Substitutions in an antibody Fv against a Crinkler effector domain

The target is a Crinkler effector protein N-terminal domain-containing protein from Glomeromycetes.

Target sequence: MLGCIILGEENAFPVDFDTNKTIGHLKGAIKEQAGLVEPAHKLILWRVNIPENEKYEIHEGINIKEMFRGEKLVSDLKTIGQVFKIPPPSEHIHIIVELPATTVLMNRNINILSTI

Starting Fv, numbered sequentially along each chain: VH: DVQLQESGPSLVKPSQTLSLTCSVTGDSISSSLWSWIRKFPGNRLEYMGYVNVKGEALYNPSLKSRISITRDTSKNQYYLDLNSVTTEDTATYYCANFPLGYWGQGTLVTVSA VL: DIVLTQSPATLSVTPGNSVSLSCRASQSVWEKLHWYQQKSHESPRLLIKFADERASGIPSRFSGSGSGTDFTLSINSVETEDFGMYFCQQGFKSPKTFGGGTKLEIK

This is the structural model for those sequences.
């Protein structure tokens, strides 16, 4: 399993994987597991290796590359086995999920409407 | 660029609370993680804990019952409170940002009757 | 707690020679090991982050290597400004910990 966290949310969640499936399939699994409305292919994934008990270090506005040596996954066609060390370390966050900028603006507008 | 400066008393009596302030310039404390580290006589460093962008703190378990790290975003300051000090708490205290790339100058705090 | 053991405790070197400083962790910290320099009357300065990545502004004569439990800081052609204390620090697991330090001094 790969530990995932959506940037700005408090809790990590597990996603099952097959090493022969692609990063694109992984995005689909993340969307389904987290109940996201965003199209799977528009999710931005960062490969990281953060022990789960250090999750308080993860917040919006951080530089994921500089703070965690994160690597942005730019090819949806690479296999999971090409990207992640197998087996991945247990009780770690392996993926930070960043939502696309348009979705952030829509969510902000929805929150404004709900408070009017 | 980012600068950090510790301030507070240099002498504290045993059983009192040690209170220090870190003043940050060049960045907002609401945008990063902010830590306290101390250096004992004999060059031993101890990571005391940090406060995150939500104001939540994580403490070294050895200090858990005595330590509080808080912040005031309007003053761009964060604070250390260490309760019930003993002479073993005599050290140079540093504030630093995560991943400890910027450090304050350090302030020596002596705990003595 | 993860114990970091640095060796040697003191290292005497003639300027121009190269040295290696060791840091050993009591359990794997993966690549989450960082190196700091502290000169007399100064604050610590970050040299190497994540075992092998030089921090901004650090001269290329400093390099780091290792992963898991065994880590090395190398200084090629030591300069007079390099004398001081060197600390390793693990960022893998709370509480974060420092090594006991290596003093680099002129021979």
């Amino acid at each position: 399993m790969l530990g995932c966290i959506i940037l700005g949310e408090e809790n990590a969640f597990p996603v099952d994987f097959d090493t022969n499936k692609t990063i694109g399939h992984l995005k689909g699994a993340i969307k389904e597991q987290a109940g996201l409305v965003e199209p799977a292919h528009k999710l931005i994934l960062w490969r990281v290796n953060i022990p789960e008990n250090e999750k308080y270090e993860i917040h919006e506005g951080i530089n994921i590359k500089e703070m965690f040596r994160g690597e942005k996954l730019v090819s949806d066609l690479k296999t999971i086995g090409q990207v992640f060390k197998i087996p991945p370390p247990s009780e770690h966050i392996h993926i930070i999920v960043e939502l696309p900028a348009t979705t952030v603006l829509m969510n902000r507008n929805i929150n404004i409407l709900s408070t009017i | 660029d980012v600068q950090l400066q510790e301030s507070g008393p240099s002498l504290v009596k045993p059983s009192q609370t040690l209170s220090l302030t870190c003043s940050v310039t060049g960045d907002s404390i609401s945008s990063s993680l902010w830590s306290w580290i101390r250096k004992f006589p004999g060059n031993r460093l101890e990571y005391m804990g940090y406060v995150n962008v939500k104001g939540e703190a994580l403490y070294n378990p050895s200090l858990k019952s005595r330590i509080s790290i808080t912040r005031d975003t309007s003053k761009n300051q964060y604070y250390l409170d260490l309760n019930s000090v003993t002479t073993e708490d005599t050290a140079t205290y540093y504030c630093a940002n995560f991943p400890l790339g910027y450090w304050g100058q350090g302030t020596l705090v002596t705990v003595s009757a | 707690d993860i114990v970091l053991t640095q060796s040697p405790a003191t290292l005497s070197v003639t300027p121009g020679n190269s040295v290696s400083l060791s840091c050993r962790a009591s359990q794997s910290v993966w690549e989450k090991l960082h190196w700091y320099q502290q000169k007399s009357h100064e604050s610590p300065r970050l040299l190497i982050k994540f075992a092998d990545e030089r921090a901004s502004g650090i001269p290329s004569r400093f390099s780091g290597s290792g992963s898991g439990t065994d880590f090395t800081l190398s200084i090629n052609s030591v300069e007079t400004e390099d004398f001081g204390m060197y600390f390793c620090q693990q960022g893998f697991k709370s509480p974060k910990t420092f090594g006991g330090g290596t003093k680099l001094e002129i021979k």

All structures and binding effects described here come from computation, not from measurement.

The first mutant makes two substitutions in CDR-L3, VL Phe92Gln and Lys96Arg. Phe92 rests on target Pro51 and His92, and Lys96 forms salt bridges with target Glu54 and Glu57. The mutant is predicted to bind far more loosely than the starting Fv, which remains the working design. No reliable bound arrangement emerges. Losing the aromatic ring or reshaping the positive charge could be responsible, and this pair cannot separate the two.

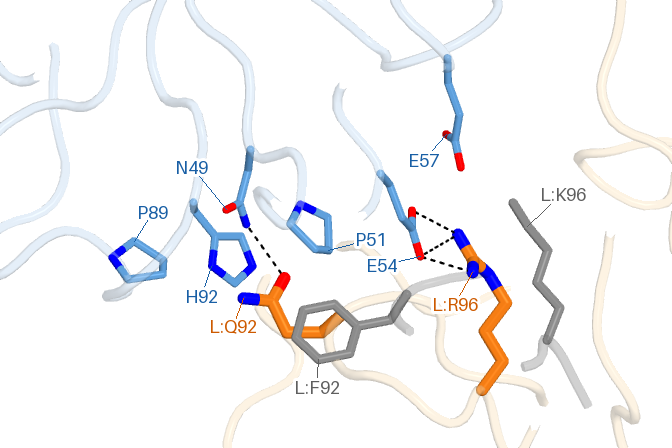
VL Phe92Gln and Lys96Arg near target Pro51, Glu54, Glu57 and His92, with old side chains gray, new ones orange and target residues blue. Only one of the repeated predictions is pictured each time, with dashes for its possible hydrogen bonds; some don't hold up in repeat predictions, and the text doesn't count them.

Next come VL Lys93Glu and Lys96Gln. Lys93 only grazes target Glu54, whereas Lys96 pairs with both target Glu54 and Glu57. The call here is that predicted binding is sharply down. The Fv cannot be placed with confidence, plausibly because two positive charges are removed and a negative one added beside an acidic patch.

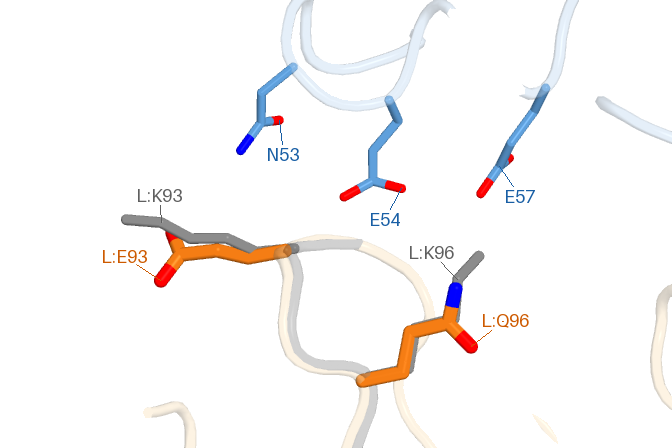
VL Lys93Glu and Lys96Gln, laid onto the working design's pose, near target Asn53, Glu54 and Glu57.

VH Phe98Tyr and VL Phe92Tyr each add a hydroxyl to a ring. Phe98, in CDR-H3, lies against target Met67, and Phe92 against target Pro51 and His92. Given these substitutions, the model would expect improved binding. VH Tyr98 keeps its contact and also packs against and hydrogen-bonds to target Glu57. VL Tyr92 stays on target Pro51 and hydrogen-bonds to target His92. Adding polar bonds while retaining ring packing probably explains the gain, and both tyrosines enter the working design.

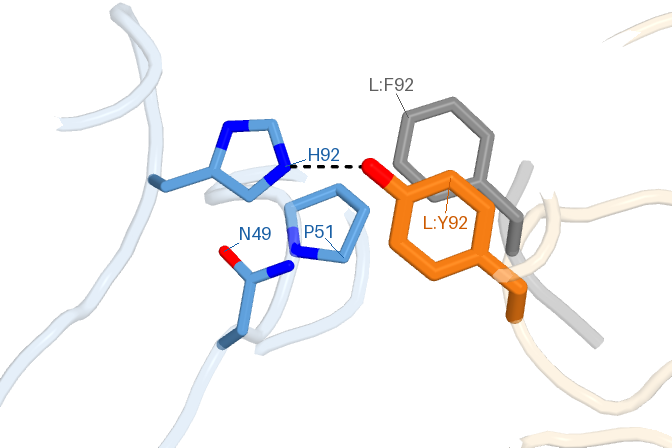
VL Phe92Tyr near target Asn49, Pro51 and His92.

VH Leu33Ile, in CDR-H1, is paired with VH Pro99Ser, in CDR-H3. Leu33 now touches target Glu57, His59 and Met67, and Pro99 also meets that methionine. The prediction is much looser binding than the working design's. Ile33 retains only target Met67, and Ser99 has no stable partner. VH Asn52 trades its bond to the target Tyr56 backbone for one to target His59, and VL Lys96 loses target Glu54. Such scattered changes suggest a shifted interface, perhaps because proline helps shape the loop.

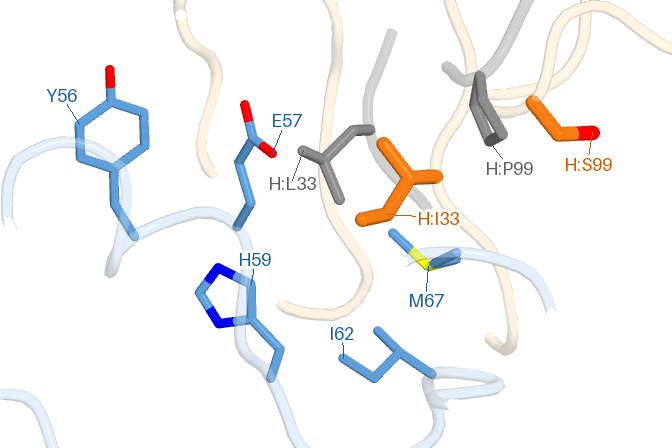
VH Leu33Ile and Pro99Ser near target Glu57, His59 and Met67.

Another mutant combines VH Leu33Phe with VL Lys32Gln, Lys93Arg and Lys96Arg. Leu33 sits on target Glu57, His59 and Met67. The three lysines engage, respectively, the target's Asn49 backbone, Pro51, and Glu54 with Glu57. The computed call is that binding is far down. Phe33 adds target Ile62 and Arg96 keeps both salt bridges, but Gln32 loses the backbone hydrogen bond and Arg93 leaves the proline. VH Asn52 also loses the target Tyr56 backbone, and VH Lys54 its salt bridge to target Glu10. The new contacts apparently cannot repay these losses.

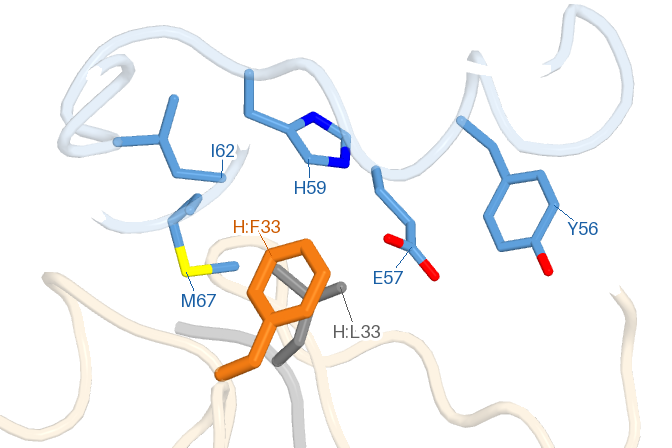
VH Leu33Phe near target Glu57, His59, Ile62 and Met67.

VL Trp30Gln, Glu31Tyr and Lys32Tyr, all in CDR-L1, arrive with VL Ser94Tyr. On the target, Trp30 covers Asn49 and Pro89, Glu31 brushes Phe68 and Arg69, Lys32 bonds to the Asn49 backbone, and Ser94 bonds to Glu54. With this set, the model would expect greatly diminished binding. It finds no trustworthy pose. Three new rings may be hard to accommodate, especially where slimmer side chains supply hydrogen bonds.

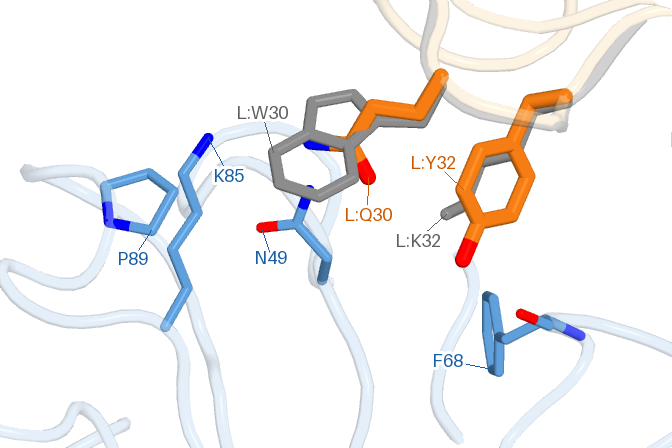
VL Trp30Gln and Lys32Tyr, laid onto the working design's pose, near target Asn49, Phe68 and Pro89.

VH Tyr98Met is combined with VL Trp30His, Asp52Lys and Lys93Tyr. Tyr98 engages target Glu57 and Met67, Trp30 target Asn49 and Pro89, and Lys93 target Pro51. Asp52, in CDR-L2, forms a salt bridge with target Arg69. This mutant is predicted to be a far looser binder. Its placement is uncertain, but a lysine facing arginine and the loss of the tyrosine's hydrogen bond are both reasonable suspects.

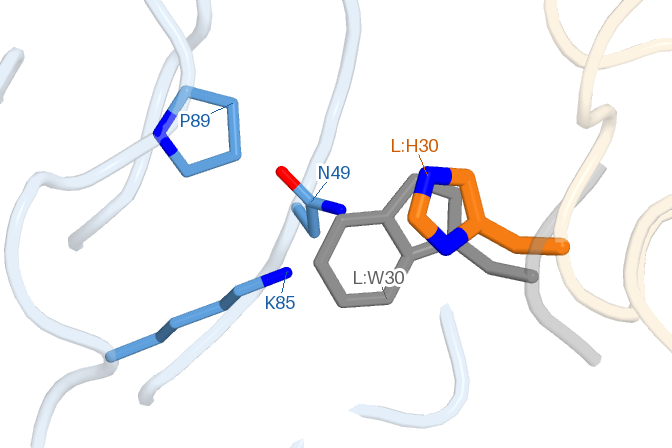
VL Trp30His near target Asn49, Lys85 and Pro89.

The next mutant carries VH Leu33Arg, Tyr50Ala, Tyr98Val and Pro99Tyr. Tyr50, in CDR-H2, lies on target Tyr56 and Glu57, while the other three together cover target Glu57, His59 and Met67. The call for this group is a steep fall in predicted binding. No dependable complex results, possibly because so much of the surface fitted to this helical region changes shape at once.

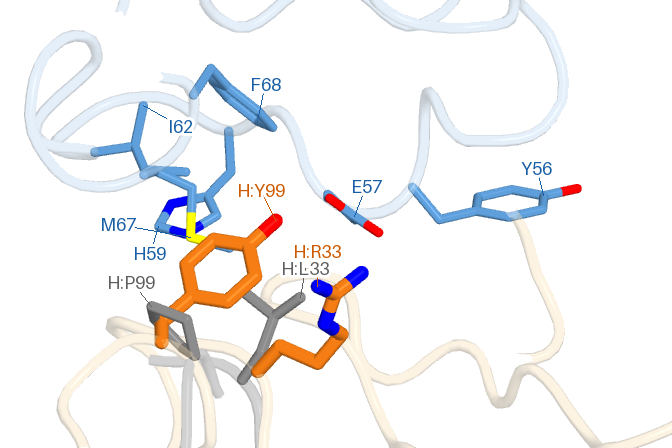
VH Leu33Arg and Pro99Tyr, laid onto the working design's pose, near target Glu57, His59 and Met67.

VH Trp34Tyr and Leu100Lys accompany VL Lys93Arg. Neither VH residue has a lasting target contact, and Lys93 leans on target Pro51. Given these changes, the model would expect diminished binding. Arg93 keeps the proline contact, and target Glu66 is grazed by Lys100 and newly touched by VH Pro99. However, VH Tyr50 loses its packing and VH Lys54 its bridge to target Glu10. The effect may be indirect, since VH position 34 usually faces the domain's core, but the contacts do not settle it.

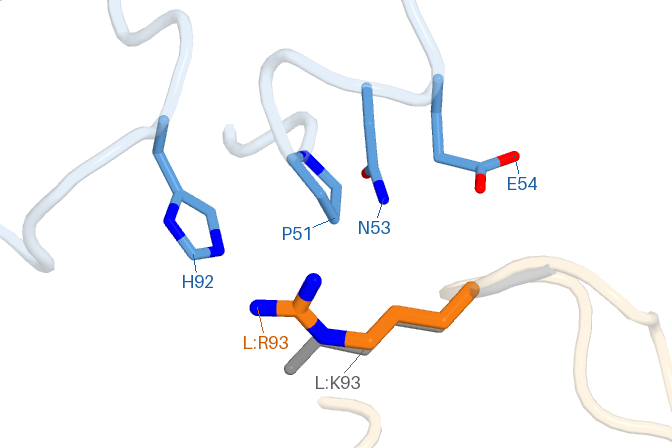
VL Lys93Arg near target Pro51, Asn53 and Glu54.

VL Phe50Ile and Tyr92Trp alter two aromatic positions. Phe50, in CDR-L2, spreads over target Met67, Phe68 and Arg69, with a backbone hydrogen bond to the arginine. Tyr92 engages target Pro51 and His92. Binding is predicted to be much looser than in the working design, and the pose is unresolved. Isoleucine lacks the flat ring and tryptophan is bulkier and lacks the hydroxyl, so either could spoil the fit.

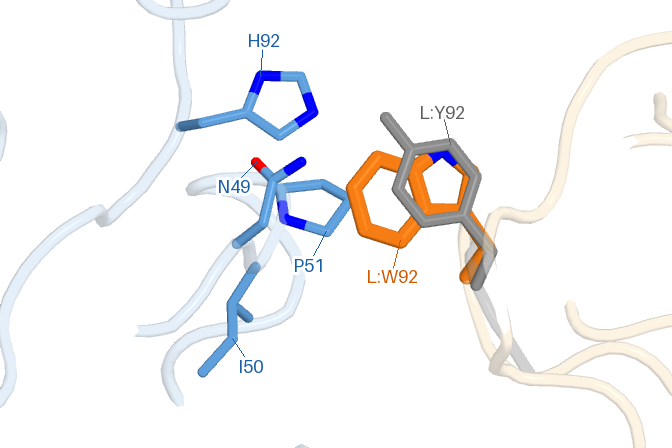
VL Tyr92Trp near target Asn49, Pro51 and His92.

VH Leu33Ile and Leu58Lys are tried with VL Trp30Tyr and Lys93Arg. On the target, Leu33 touches Glu57, His59 and Met67, Leu58 touches Tyr56, Trp30 meets Asn49 and Pro89, and Lys93 meets Pro51. Here the call is that predicted binding is up, and all four join the working design. Ile33 keeps target Glu57 and His59, and Lys58 and Arg93 keep their predecessors' partners. Tyr30 makes only glancing contact, as VH Tyr50 now does, so the contacts do not explain the gain. Notice that Ile33 and Arg93 also occur in mutants that fare worse: the result for a group is no verdict on each member.

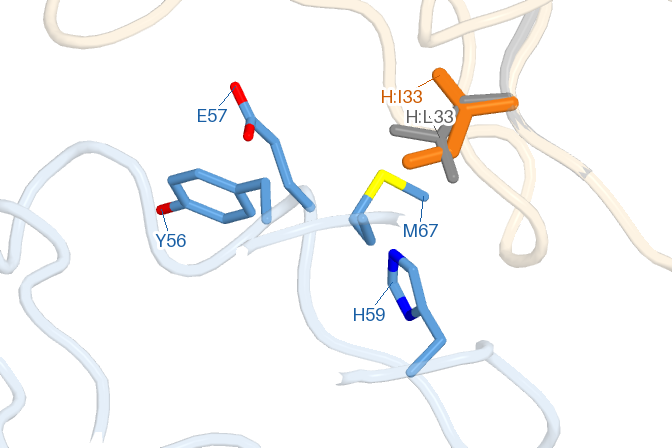
VH Leu33Ile near target Tyr56, Glu57, His59 and Met67.

VH Asn52Phe comes with VL Tyr30Gln and Lys96Thr. Asn52 hydrogen-bonds to the target Tyr56 backbone, Tyr30 skims target Asn49 and Pro89, and Lys96 bridges target Glu54 and Glu57. For this combination, the model would expect severely diminished binding. It offers no convincing pose. A likely reason is that phenylalanine cannot supply the side-chain hydrogen bond, nor threonine the salt bridges.

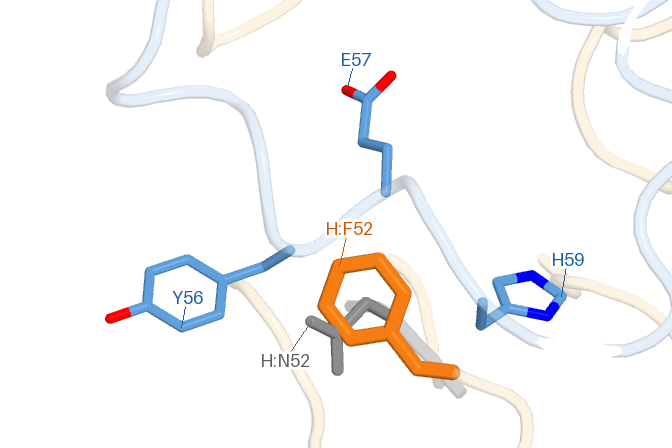
VH Asn52Phe near target Tyr56, Glu57 and His59.

VH Tyr50Ser is joined by VL Tyr30Asn, Glu53Arg and Tyr92Ser. Tyr50 and Tyr30 touch the target lightly, Glu53 pairs with target Arg69 while lying near target Glu66, and Tyr92 holds target Pro51 and His92. The mutant is predicted to bind far more loosely, and its contacts cannot be read reliably. Arg53 might suit the nearby glutamate yet repel the arginine, and removing three rings probably costs packing.

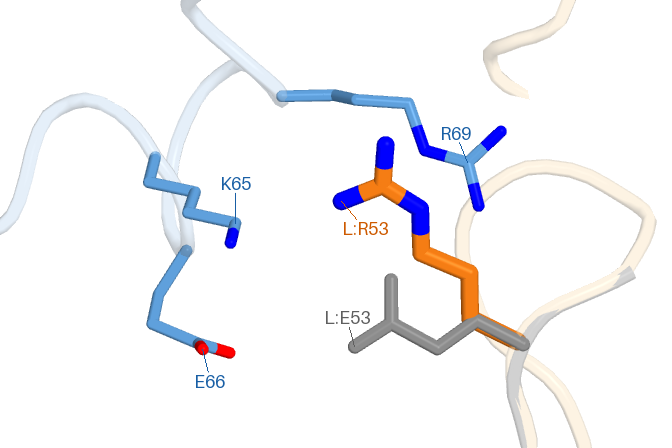
VL Glu53Arg, laid onto the working design's pose, near target Lys65, Glu66 and Arg69.

VH Ser30Thr, Tyr50Val and Ala57Thr each introduce a beta-branched side chain. Ser30 and Ala57 have no persistent target contact, and Tyr50 only brushes target Tyr56 and Glu57. The computed call is that binding is up, so all three are carried forward. Val50 packs against target Tyr56, while neither threonine finds a steady partner. VH Lys58 gains a hydrogen bond to the target Asn53 backbone, VL Ser94 gains one to target Tyr56, and VL Phe50 regains target Met67, although VH Glu56 leaves target Tyr56. The smaller valine may let the surfaces settle together, but its effect is not isolated.

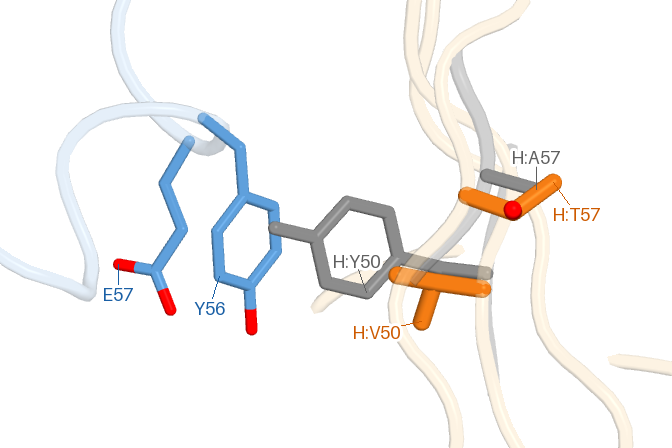
VH Tyr50Val and Ala57Thr near target Tyr56 and Glu57.

VH Ser31Asn and Thr57Val follow. Ser31, in CDR-H1, just reaches target His59, and Thr57, in CDR-H2, has no regular partner. Given this pair, the model would expect essentially unaltered binding. Asn31 and Val57 are as uninvolved as the residues they replace, which probably explains the result. The working design stays as it is.

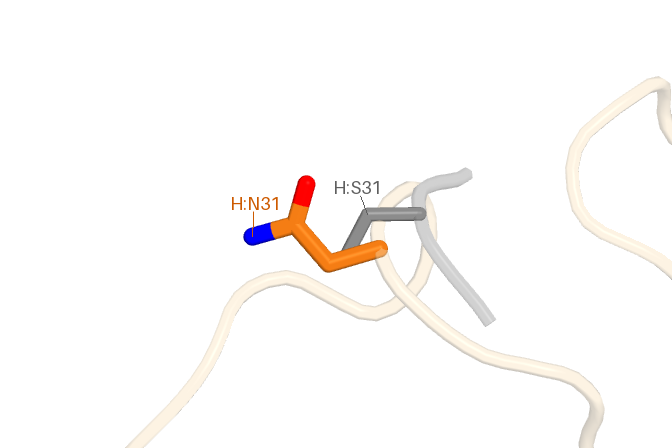
VH Ser31Asn, with no target residue close enough to be drawn.

VL Phe50Leu, Glu53Asn and Ser94Tyr are made together. Phe50 covers target Met67, Phe68 and Arg69, Glu53 now only grazes that arginine, and Ser94 hydrogen-bonds to target Glu54 and Tyr56. The prediction is far looser binding than the working design's. Leu50 loses target Met67, and Tyr94 retains only the backbone bond to target Glu54. Asn53 gains a hydrogen bond to target Glu66, apparently too little to offset the lost ring packing and serine bonds.

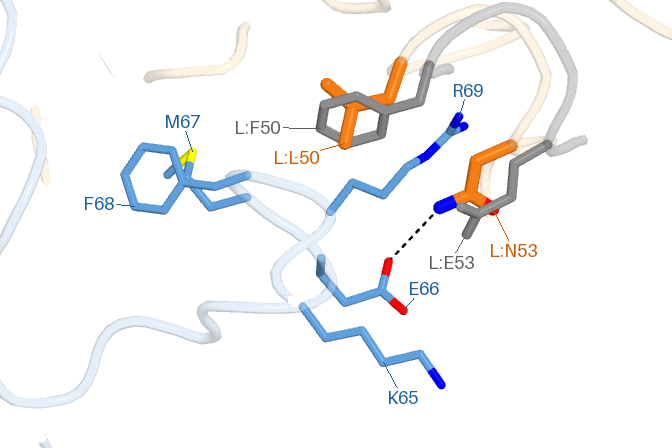
VL Phe50Leu and Glu53Asn near target Glu66, Met67, Phe68 and Arg69.

The best design overall is therefore the fourteenth mutant, which has a confidently modelled interface and is predicted to bind far better than the start. It carries VH Ser30Thr, Leu33Ile, Tyr50Val, Ala57Thr, Leu58Lys and Phe98Tyr, with VL Trp30Tyr, Phe92Tyr and Lys93Arg.

Final sequence: VH: DVQLQESGPSLVKPSQTLSLTCSVTGDSITSSIWSWIRKFPGNRLEYMGVVNVKGETKYNPSLKSRISITRDTSKNQYYLDLNSVTTEDTATYYCANYPLGYWGQGTLVTVSA VL: DIVLTQSPATLSVTPGNSVSLSCRASQSVYEKLHWYQQKSHESPRLLIKFADERASGIPSRFSGSGSGTDFTLSINSVETEDFGMYFCQQGYRSPKTFGGGTKLEIK

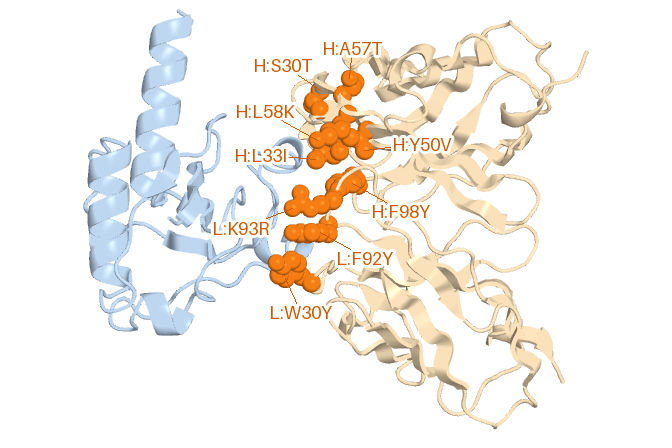
The whole final complex, with the target pale blue, the Fv pale orange and side chains that differ from the start as orange spheres.

Against this target, the predictions favor matched charges, with lysine at VL 96 facing target Glu54 and Glu57 and aspartate at VL 52 facing target Arg69. They favor tyrosines that both pack and hydrogen-bond, at VH 98 against target Glu57 and Met67 and at VL 92 against target Pro51 and His92. The preferred nonpolar contacts are VL Phe50 across target Met67 to Arg69, VH Pro99 on target Met67, and compact aliphatic residues at VH 33 and 50 along target Tyr56 to His59. VL Ser94 supplies a small hydroxyl for target Glu54 and Tyr56, while VH Asn52, VH Lys58 and VL Lys32 bond to the target's backbone.

The predictions disfavor mutants that remove or reverse those paired charges, put bulky rings at VL 32, VL 94 or VH 52, or strip the rings from VL 50, VL 92 or VH 98. The peripheral positions VH 31 and 57 appear to tolerate modest changes. Because every mutant changes several residues, each of these preferences is an inference from combinations.